Student: A tryptophan on a helix is the most distinctive feature of this target site. The target is Cmr5, a CRISPR type III-B/RAMP module-associated protein from Electrothrix, and the binder is a 66-residue minibinder. These are the sequences.

Target: MVEFSYQEPVYLALGQKMYEHFLTNKEKGNAVSILSDAMTVLRQLGTAGLNLWIDAKNTERGFIRDTLDKQKEATDRLGLGSRLTLPEAQDIDTAWSNLENLMRVLLYAKYYANTREKQE

Starting binder: SLADQVVALFRRKMDELRERTGSDDEEAQKAFEEKLKELLKKVPPTPASLVNAAFRLYLEFQAYIQ

Structure prediction before any mutation:
Amino acid sequence: MVEFSYQEPVYLALGQKMYEHFLTNKEKGNAVSILSDAMTVLRQLGTAGLNLWIDAKNTERGFIRDTLDKQKEATDRLGLGSRLTLPEAQDIDTAWSNLENLMRVLLYAKYYANTREKQE
Amino acid sequence: SLADQVVALFRRKMDELRERTGSDDEEAQKAFEEKLKELLKKVPPTPASLVNAAFRLYLEFQAYIQ
């Protein structure tokens, strides 16, 4: 059984990039709060719902999807397609793993944002 | 069926979590499994829809156990 612990650096790297992208926006807001809300939307409505939620306030929320699209190599490694698509017709274990990976990226981004925002 | 496969996957993930956390709450696991079976009756029978529903319920189980 291959352990996925080697993916933790990938989650962290993407999470850091996501917060860094948030900082380039002029839009005010709280990254921790936005990422917490994104995790809730993903939990409740899946990736389709998350995409719609991001689109509804793209100037404020777009850093989430834009980061993943910019970091294509890492994103592809985690099974996350362009615009947070999940592969159709894949087996259910892969679909589950892709959702887990996405949730962990958001969690690591939230943790990183929290440490950076508390430093001020 | 696909729904049955998703229930089996959900059960495996719950088993793994209980083992990792040391929880012995079999009653909660059975209750959540029954909730999933009912939930999947109301979800489109596609891999994405069924897995999303199961994953969402798994996160609630995870919060309950921890």
């Amino acid at each position: 059984m291959v352990e996925f612990s080697y993916q933790e650096p990938v989650y962290l790297a993407l999470g850091q990039k996501m917060y860094e992208h948030f900082l380039t926006n002029k839009e005010k807001g709280n990254a921790v709060s936005i990422l917490s809300d994104a995790m809730t939307v993903l939990r409740q409505l899946g990736t389709a719902g998350l995409n719609l939620w991001i689109d509804a306030k793209n100037t404020e929320r777009g850093f989430i999807r834009d980061t993943l699209d910019k970091q294509k190599e890492a994103t592809d490694r985690l099974g996350l397609g362009s615009r947070l698509t999940l592969p159709e017709a894949q087996d259910i274990d892969t679909a589950w793993s892709n959702l887990e990976n996405l949730m962990r990226v958001l969690l690591y981004a939230k943790y990183y944002a929290n440490t950076r925002e508390k430093q001020e | 069926s696909l729904a049955d496969q998703v229930v089996a996957l959900f059960r495996r993930k719950m088993d793994e979590l209980r083992e990792r956390t040391g929880s012995d709450d079999e009653e909660a696991q059975k209750a959540f499994e029954e909730k999933l079976k009912e939930l999947l009756k109301k979800v489109p029978p596609t891999p994405a829809s069924l897995v999303n529903a199961a994953f969402r319920l798994y996160l609630e189980f995870q919060a309950y156990i921890q």

Where does that tryptophan fall, and what does the binder do with it?

Tutor: It is the target's Trp96. In the starting model, the binder surrounds it with Leu9, Phe10 and Lys13 from helix 1 and Val51, Phe55 and Tyr58 from helix 3. Nearby, the binder's Arg12 forms a salt bridge with the target's Asp93. The site also includes a loop, Leu86 to Asp91, and a stretch around Arg43 to Thr47. Every structure and every verdict on binding here is computed; nothing has been measured. The starting design is the first reference.

Student: Take a variant with two mutations, Leu9 to Phe on helix 1 and Arg56 to Phe on helix 3. True or false: it would cost the binder some of its predicted binding.

Tutor: False; predicted binding stays about level, and the reference stands. Phe9 rests against the target's Ile92, Asp93 and Trp96, just as Leu9 does. Arg56 only grazes Arg43 and Gln44, whereas Phe56 reaches Leu42, Arg43 and Met103. Elsewhere, the binder's Asn52 gains Leu99 and its Glu60 gains a salt bridge with Arg43, but Arg12 loses its salt bridge with Asp93 and Leu59 loses Arg43. The gains and losses may offset each other.

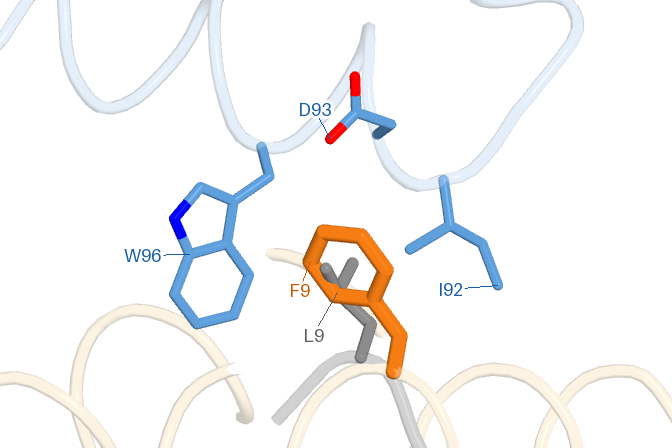
Leu9 to Phe beside the target's Ile92, Asp93 and Trp96, with the old side chain in gray, the new one in orange and the target's residues in blue. Here and below, any dashes link polar atoms that lie close in one sampled model; the text goes by what most predictions agree on, which may be fewer bonds.

Student: Next is Asn52 to Gln, on helix 3. Would you keep this variant or drop it, going by the predictions?

Tutor: Keep it; predicted binding improves, and Gln52 enters the reference. Asn52 has only slight contact with the target's Gly46 and Leu99. Gln52 hydrogen-bonds to the backbone of Leu42 and Arg43 and sits against Gly46. The likely reason is length: glutamine keeps asparagine's amide but carries it further.

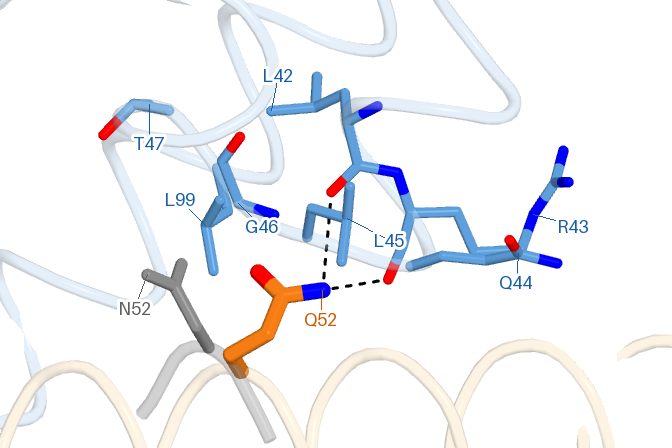
Asn52 to Gln near the target's Leu42, Arg43 and Gly46.

Student: Does the mutation Phe55 to Leu, also on helix 3, cost us anything in predicted binding?

Tutor: Yes, some predicted binding is lost, so Phe55 stays. Both side chains touch the target's Trp96, Leu99 and Glu100, so the list of contacts doesn't explain the drop. A plausible reading is that leucine, which has no aromatic ring, makes a poorer partner for Trp96.

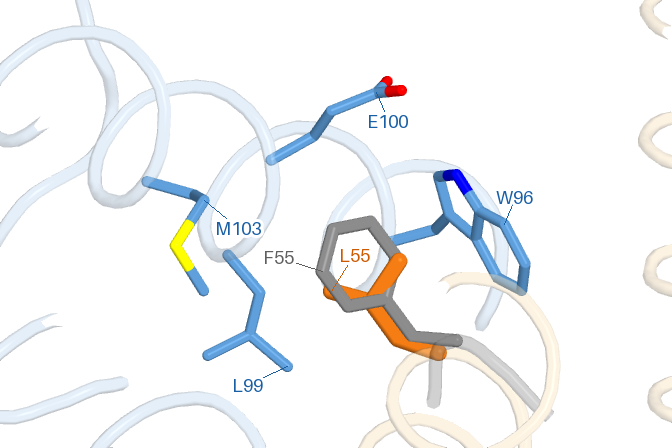
Phe55 to Leu facing the target's Trp96, Leu99 and Glu100.

Student: Weaker or stronger in the predictions: the binder with Ala48 to Asn and Gln62 to Glu, both on helix 3?

Tutor: Neither, to any clear degree; the reference is unchanged. Ala48 has no lasting contact with the target. Asn48 gains several: its side chain hydrogen-bonds to the backbone of Leu86, Pro87 and Ala89, its own backbone bonds to Glu88, and it also sits against Glu88. Position 62 is clear of the target before and after. Leu2 gains Ile92 and Gln52 gains Leu99, while Leu9 loses Asp93. Why so many new bonds bring no predicted gain is not evident from the contacts.

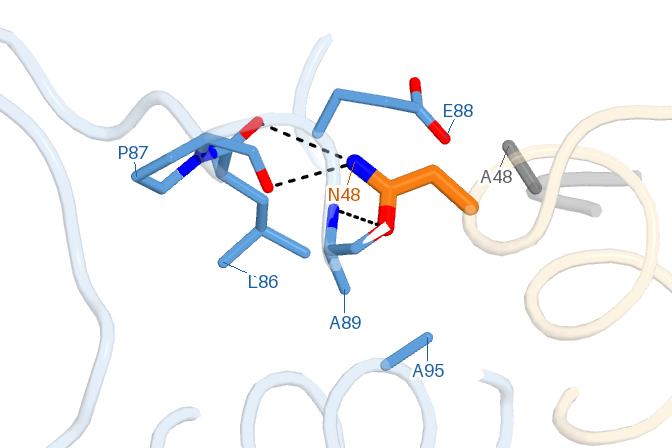
Ala48 to Asn beside the target loop containing Leu86, Pro87, Glu88 and Ala89.

Student: Characterise the predicted binding outcome of Ala54 to Ser with Tyr58 to His, two more helix 3 mutations.

Tutor: Essentially unchanged predicted binding, so neither is carried forward. Position 54 has only a glancing contact with the target's Trp96, as alanine or as serine. Tyr58 and His58 both lie against Trp96, and Phe55 picks up Met103. Serine is nearly as small as alanine and histidine is still aromatic, which may be why so little shifts.

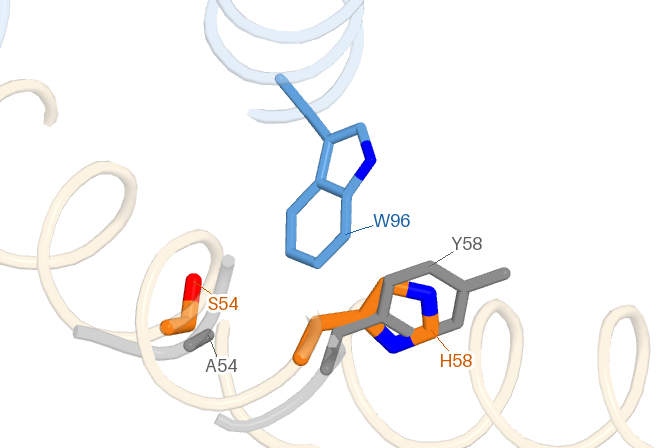
Tyr58 to His and Ala54 to Ser around the target's Trp96.

Student: How would predicted binding shift if the binder took on Phe55 to Tyr?

Tutor: It would probably not shift much, and Phe55 remains in the reference. Tyr55 touches the same three target residues, Trp96, Leu99 and Glu100. Tyrosine retains the aromatic ring, which probably matters more here than its added hydroxyl.

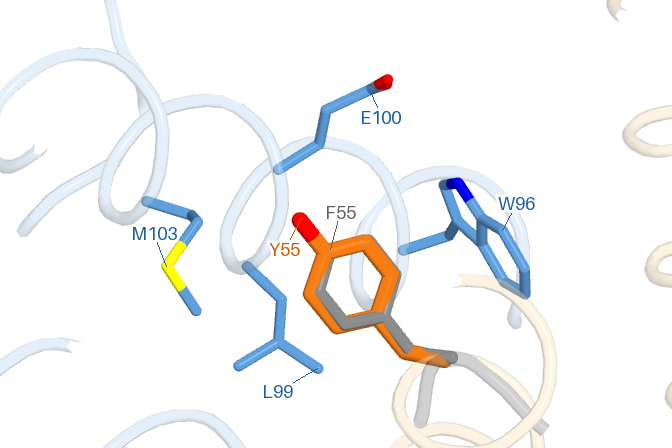
Phe55 to Tyr against the target's Trp96, Leu99 and Glu100.

Student: True or false: Phe55 to Ile would cost the binder some of its predicted binding.

Tutor: True, and the predicted loss is large; the mutation is dropped. Ile55 still meets the target's Trp96 and Leu99 but no longer touches Glu100. Isoleucine, like leucine, lacks a ring, and that probably counts against it beside Trp96. The contacts don't settle why it fares worse than leucine.

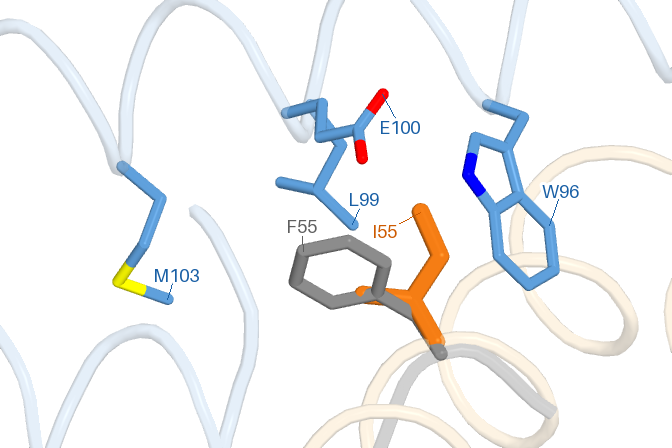
Phe55 to Ile near the target's Trp96, Leu99 and Glu100.

Student: Now a pair at the start of the helix 3 contact surface: Pro47 to Ile and Ala48 to Asn. Would you keep that variant or drop it on the predictions?

Tutor: Keep it; predicted binding improves, and both mutations join Gln52 in the reference. Pro47 has no steady contact with the target, while Ile47 sits against Ala89, Asp91 and Ile92. Asn48 hydrogen-bonds to the backbone of Pro87. In exchange, Val6 loses Ile92 and Leu9 loses Asp93. Ile47 may well contribute by adding greasy surface next to Ile92, but the pair was modelled together, so the gain can't be assigned to either. Asn48 brought no clear gain earlier, though it was then paired with Glu62.

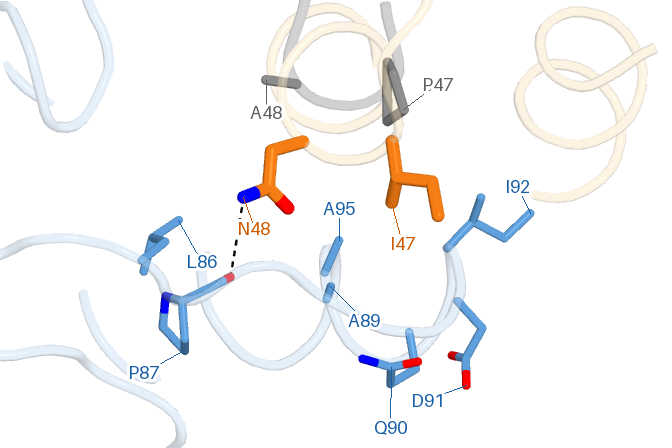
Pro47 to Ile and Ala48 to Asn along the target's Pro87, Ala89, Asp91 and Ile92.

Student: Does Phe55 to Trp cost us anything in predicted binding?

Tutor: No, it gains predicted binding, and Trp55 becomes part of the reference. It keeps Phe55's contacts with the target's Trp96, Leu99 and Glu100, adds Leu42 and Met103, and forms a hydrogen bond to Glu100. Tryptophan is larger than phenylalanine, still aromatic, and has an N-H group to offer, which plausibly suits a site with both greasy residues and an acid.

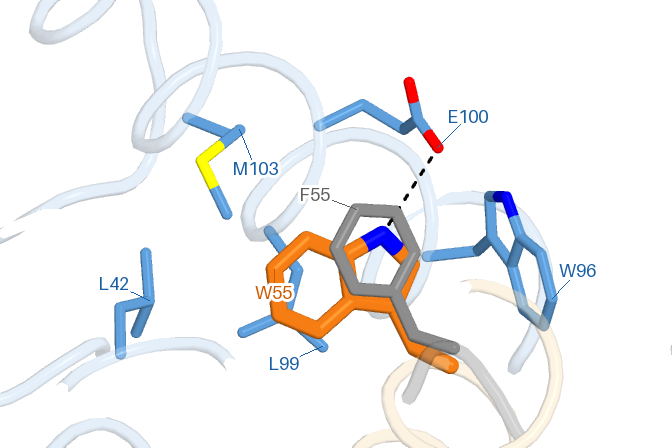
Phe55 to Trp among the target's Leu42, Trp96, Leu99, Glu100 and Met103.

Student: Weaker or stronger in the predictions: the binder with Ala54 to Met?

Tutor: Weaker, by a large predicted margin, so Ala54 stays. Ala54 only grazes the target's Trp96, and Met54 makes fuller contact with it. The contacts therefore don't account for the drop. Methionine's size may be the trouble, since the small serine was tolerated here, though alongside His58.

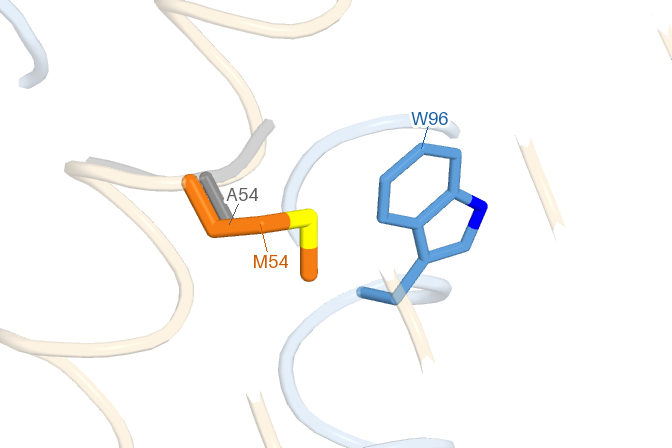
Ala54 to Met beside the target's Trp96.

Student: Characterise the predicted binding outcome of Gln52 to Leu.

Tutor: Impaired predicted binding; Gln52 is retained. In the current reference, Gln52 touches the target's Gly46 and Leu99 and hydrogen-bonds to Thr47, both to its backbone and to its side chain. Leu52 touches Leu45, Gly46 and Leu99 but makes no hydrogen bonds, and the binder's Arg56 loses Leu45. Leucine is about as large but can't hydrogen-bond through its side chain, which is the likely cost.

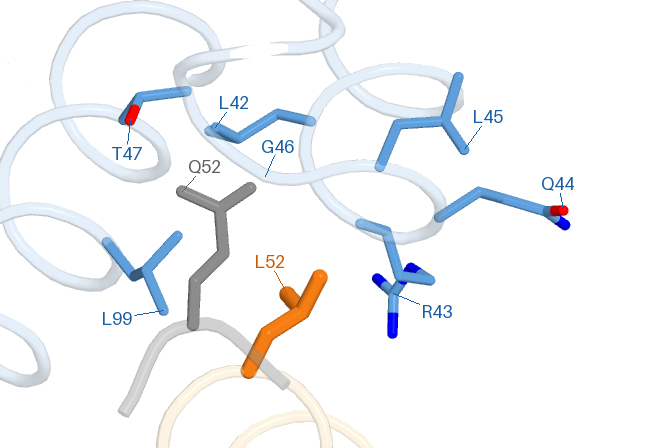
Gln52 to Leu near the target's Leu45, Gly46, Thr47 and Leu99.

Student: How would predicted binding shift if the binder took on Ile47 to Trp?

Tutor: It would likely weaken a great deal, so Ile47 stays. Ile47 touches the target's Asp91 and Ile92, and its backbone hydrogen-bonds to Glu88. Trp47 touches more residues, Ala89 through Ile92, but that backbone bond is gone. The neighboring Asn48 also loses its contact with Glu88 and its bond to the backbone of Ala89. Tryptophan may simply be too bulky to sit here without disturbing the hold on the loop.

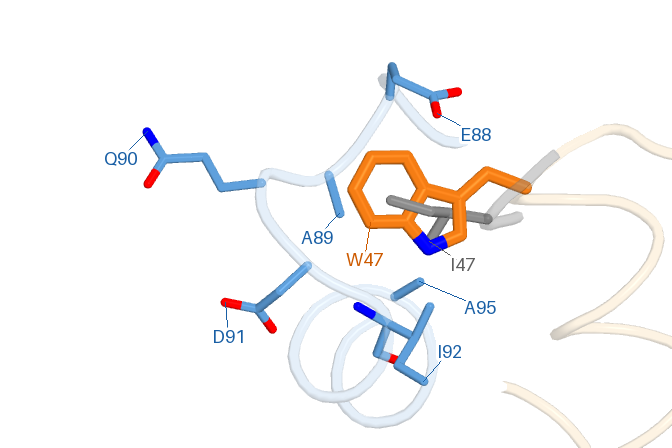
Ile47 to Trp over the target's Glu88, Ala89, Gln90, Asp91 and Ile92.

Student: True or false: Arg56 to Lys would cost the binder some of its predicted binding.

Tutor: True, with a large predicted loss, and Arg56 is kept. In this reference, Arg56 hydrogen-bonds to the backbone of the target's Arg43 and Gln44 and lies against Leu45. Lys56 meets only Gln44, with one hydrogen bond. Gln52 also loses its bond to Thr47's side chain, and Trp55 loses Glu100 altogether; Val6 regains Ile92. Charge is preserved, so the difference probably lies in arginine's larger, multi-bonding head group.

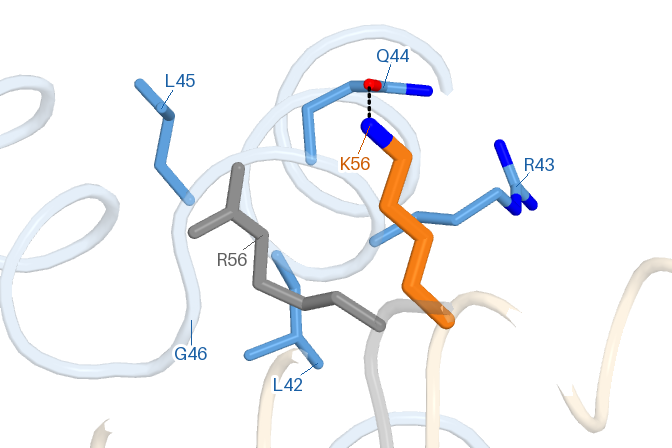
Arg56 to Lys near the target's Arg43, Gln44 and Leu45.

Student: On helix 1, consider Leu2 to Ile. Keep the variant or drop it, by the predictions?

Tutor: Either way; predicted binding hardly moves, and the reference keeps Leu2. Both side chains only brush the target's Ile92, while Val6 gains contact with it. Leucine and isoleucine are similar in size and greasiness, so a small effect is unsurprising.

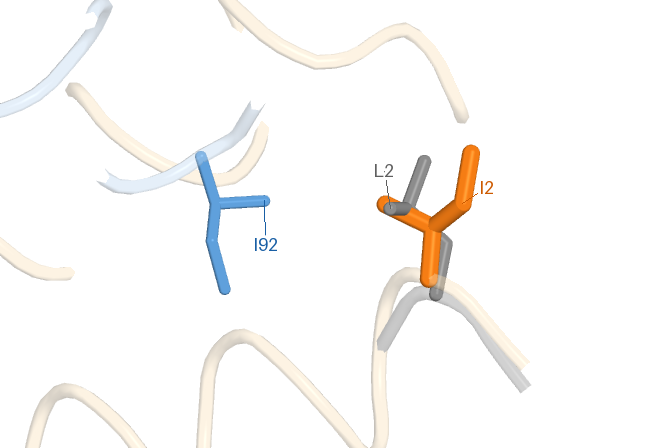
Leu2 to Ile near the target's Ile92.

Student: Does a variant with Glu16 to Leu on helix 1 and Trp55 to Lys on helix 3 cost us anything in predicted binding?

Tutor: Yes, a great deal of predicted binding is lost, and neither mutation is kept. Position 16 has no steady target contact either way. Lys55 still touches the target's Trp96, Leu99 and Glu100, but Leu42, Met103 and the hydrogen bond to Glu100 are gone. Asn48 also loses its contact with Glu88 and its bonds to the backbone of Pro87 and Ala89. Losing the aromatic side chain is a likely contributor, though the paired mutation leaves that unproven.

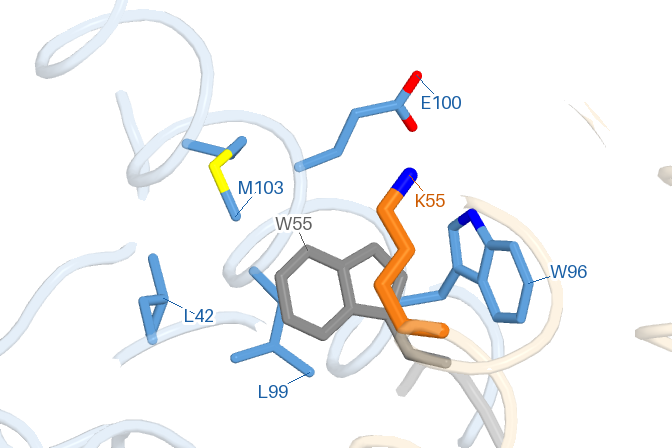
Trp55 to Lys among the target's Leu42, Trp96, Leu99, Glu100 and Met103.

Student: Weaker or stronger in the predictions: the binder with Leu2 to Phe?

Tutor: Weaker, so Leu2 stays. Phe2 loses even the light touch on the target's Ile92, although Val6 gains that residue. That small exchange doesn't explain the result; phenylalanine's extra bulk may be poorly accommodated.

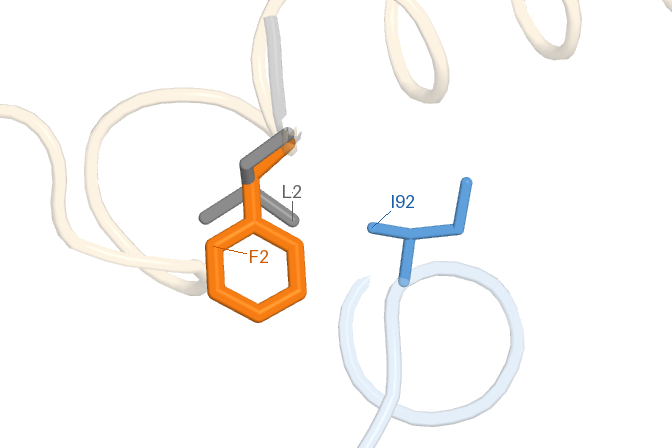
Leu2 to Phe near the target's Ile92.

Student: So which design finishes best, and what separates it from the start?

Tutor: The best is the reference carrying Pro47 to Ile, Ala48 to Asn, Asn52 to Gln and Phe55 to Trp. Its binding is predicted to be far better than the starting design's, and its modelled interface is a confident one.

Final binder: SLADQVVALFRRKMDELRERTGSDDEEAQKAFEEKLKELLKKVPPTINSLVQAAWRLYLEFQAYIQ

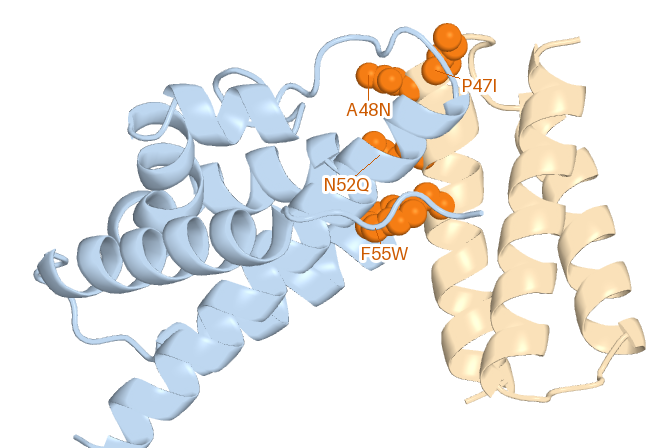
The whole final complex, with the target in pale blue, the binder in pale orange and the side chains that differ from the start as orange spheres.

Student: What does this target want from a binder, then?

Tutor: The predictions favor a large aromatic side chain at position 55, against the target's Trp96. Tryptophan does best, phenylalanine and tyrosine are about equal, and leucine and isoleucine fall behind. Lysine also does badly, though only tested alongside another mutation.

Position 52 favors a long side chain that can hydrogen-bond near Arg43 to Thr47: glutamine beats both the shorter asparagine and the greasy leucine. Position 56 favors arginine over lysine in the later reference. Phenylalanine was neutral there, but in an earlier reference and with a second mutation.

Against the loop from Leu86 to Asp91, the predictions favor isoleucine at 47 together with asparagine at 48, with their shares unresolved, and they disfavor tryptophan at 47. Position 54 is best kept small, and position 2 does better with leucine or isoleucine than with phenylalanine.

The broader caution is that more contact is not always better: Met54 and Trp47 both touch more of the target, yet are predicted to bind much more weakly.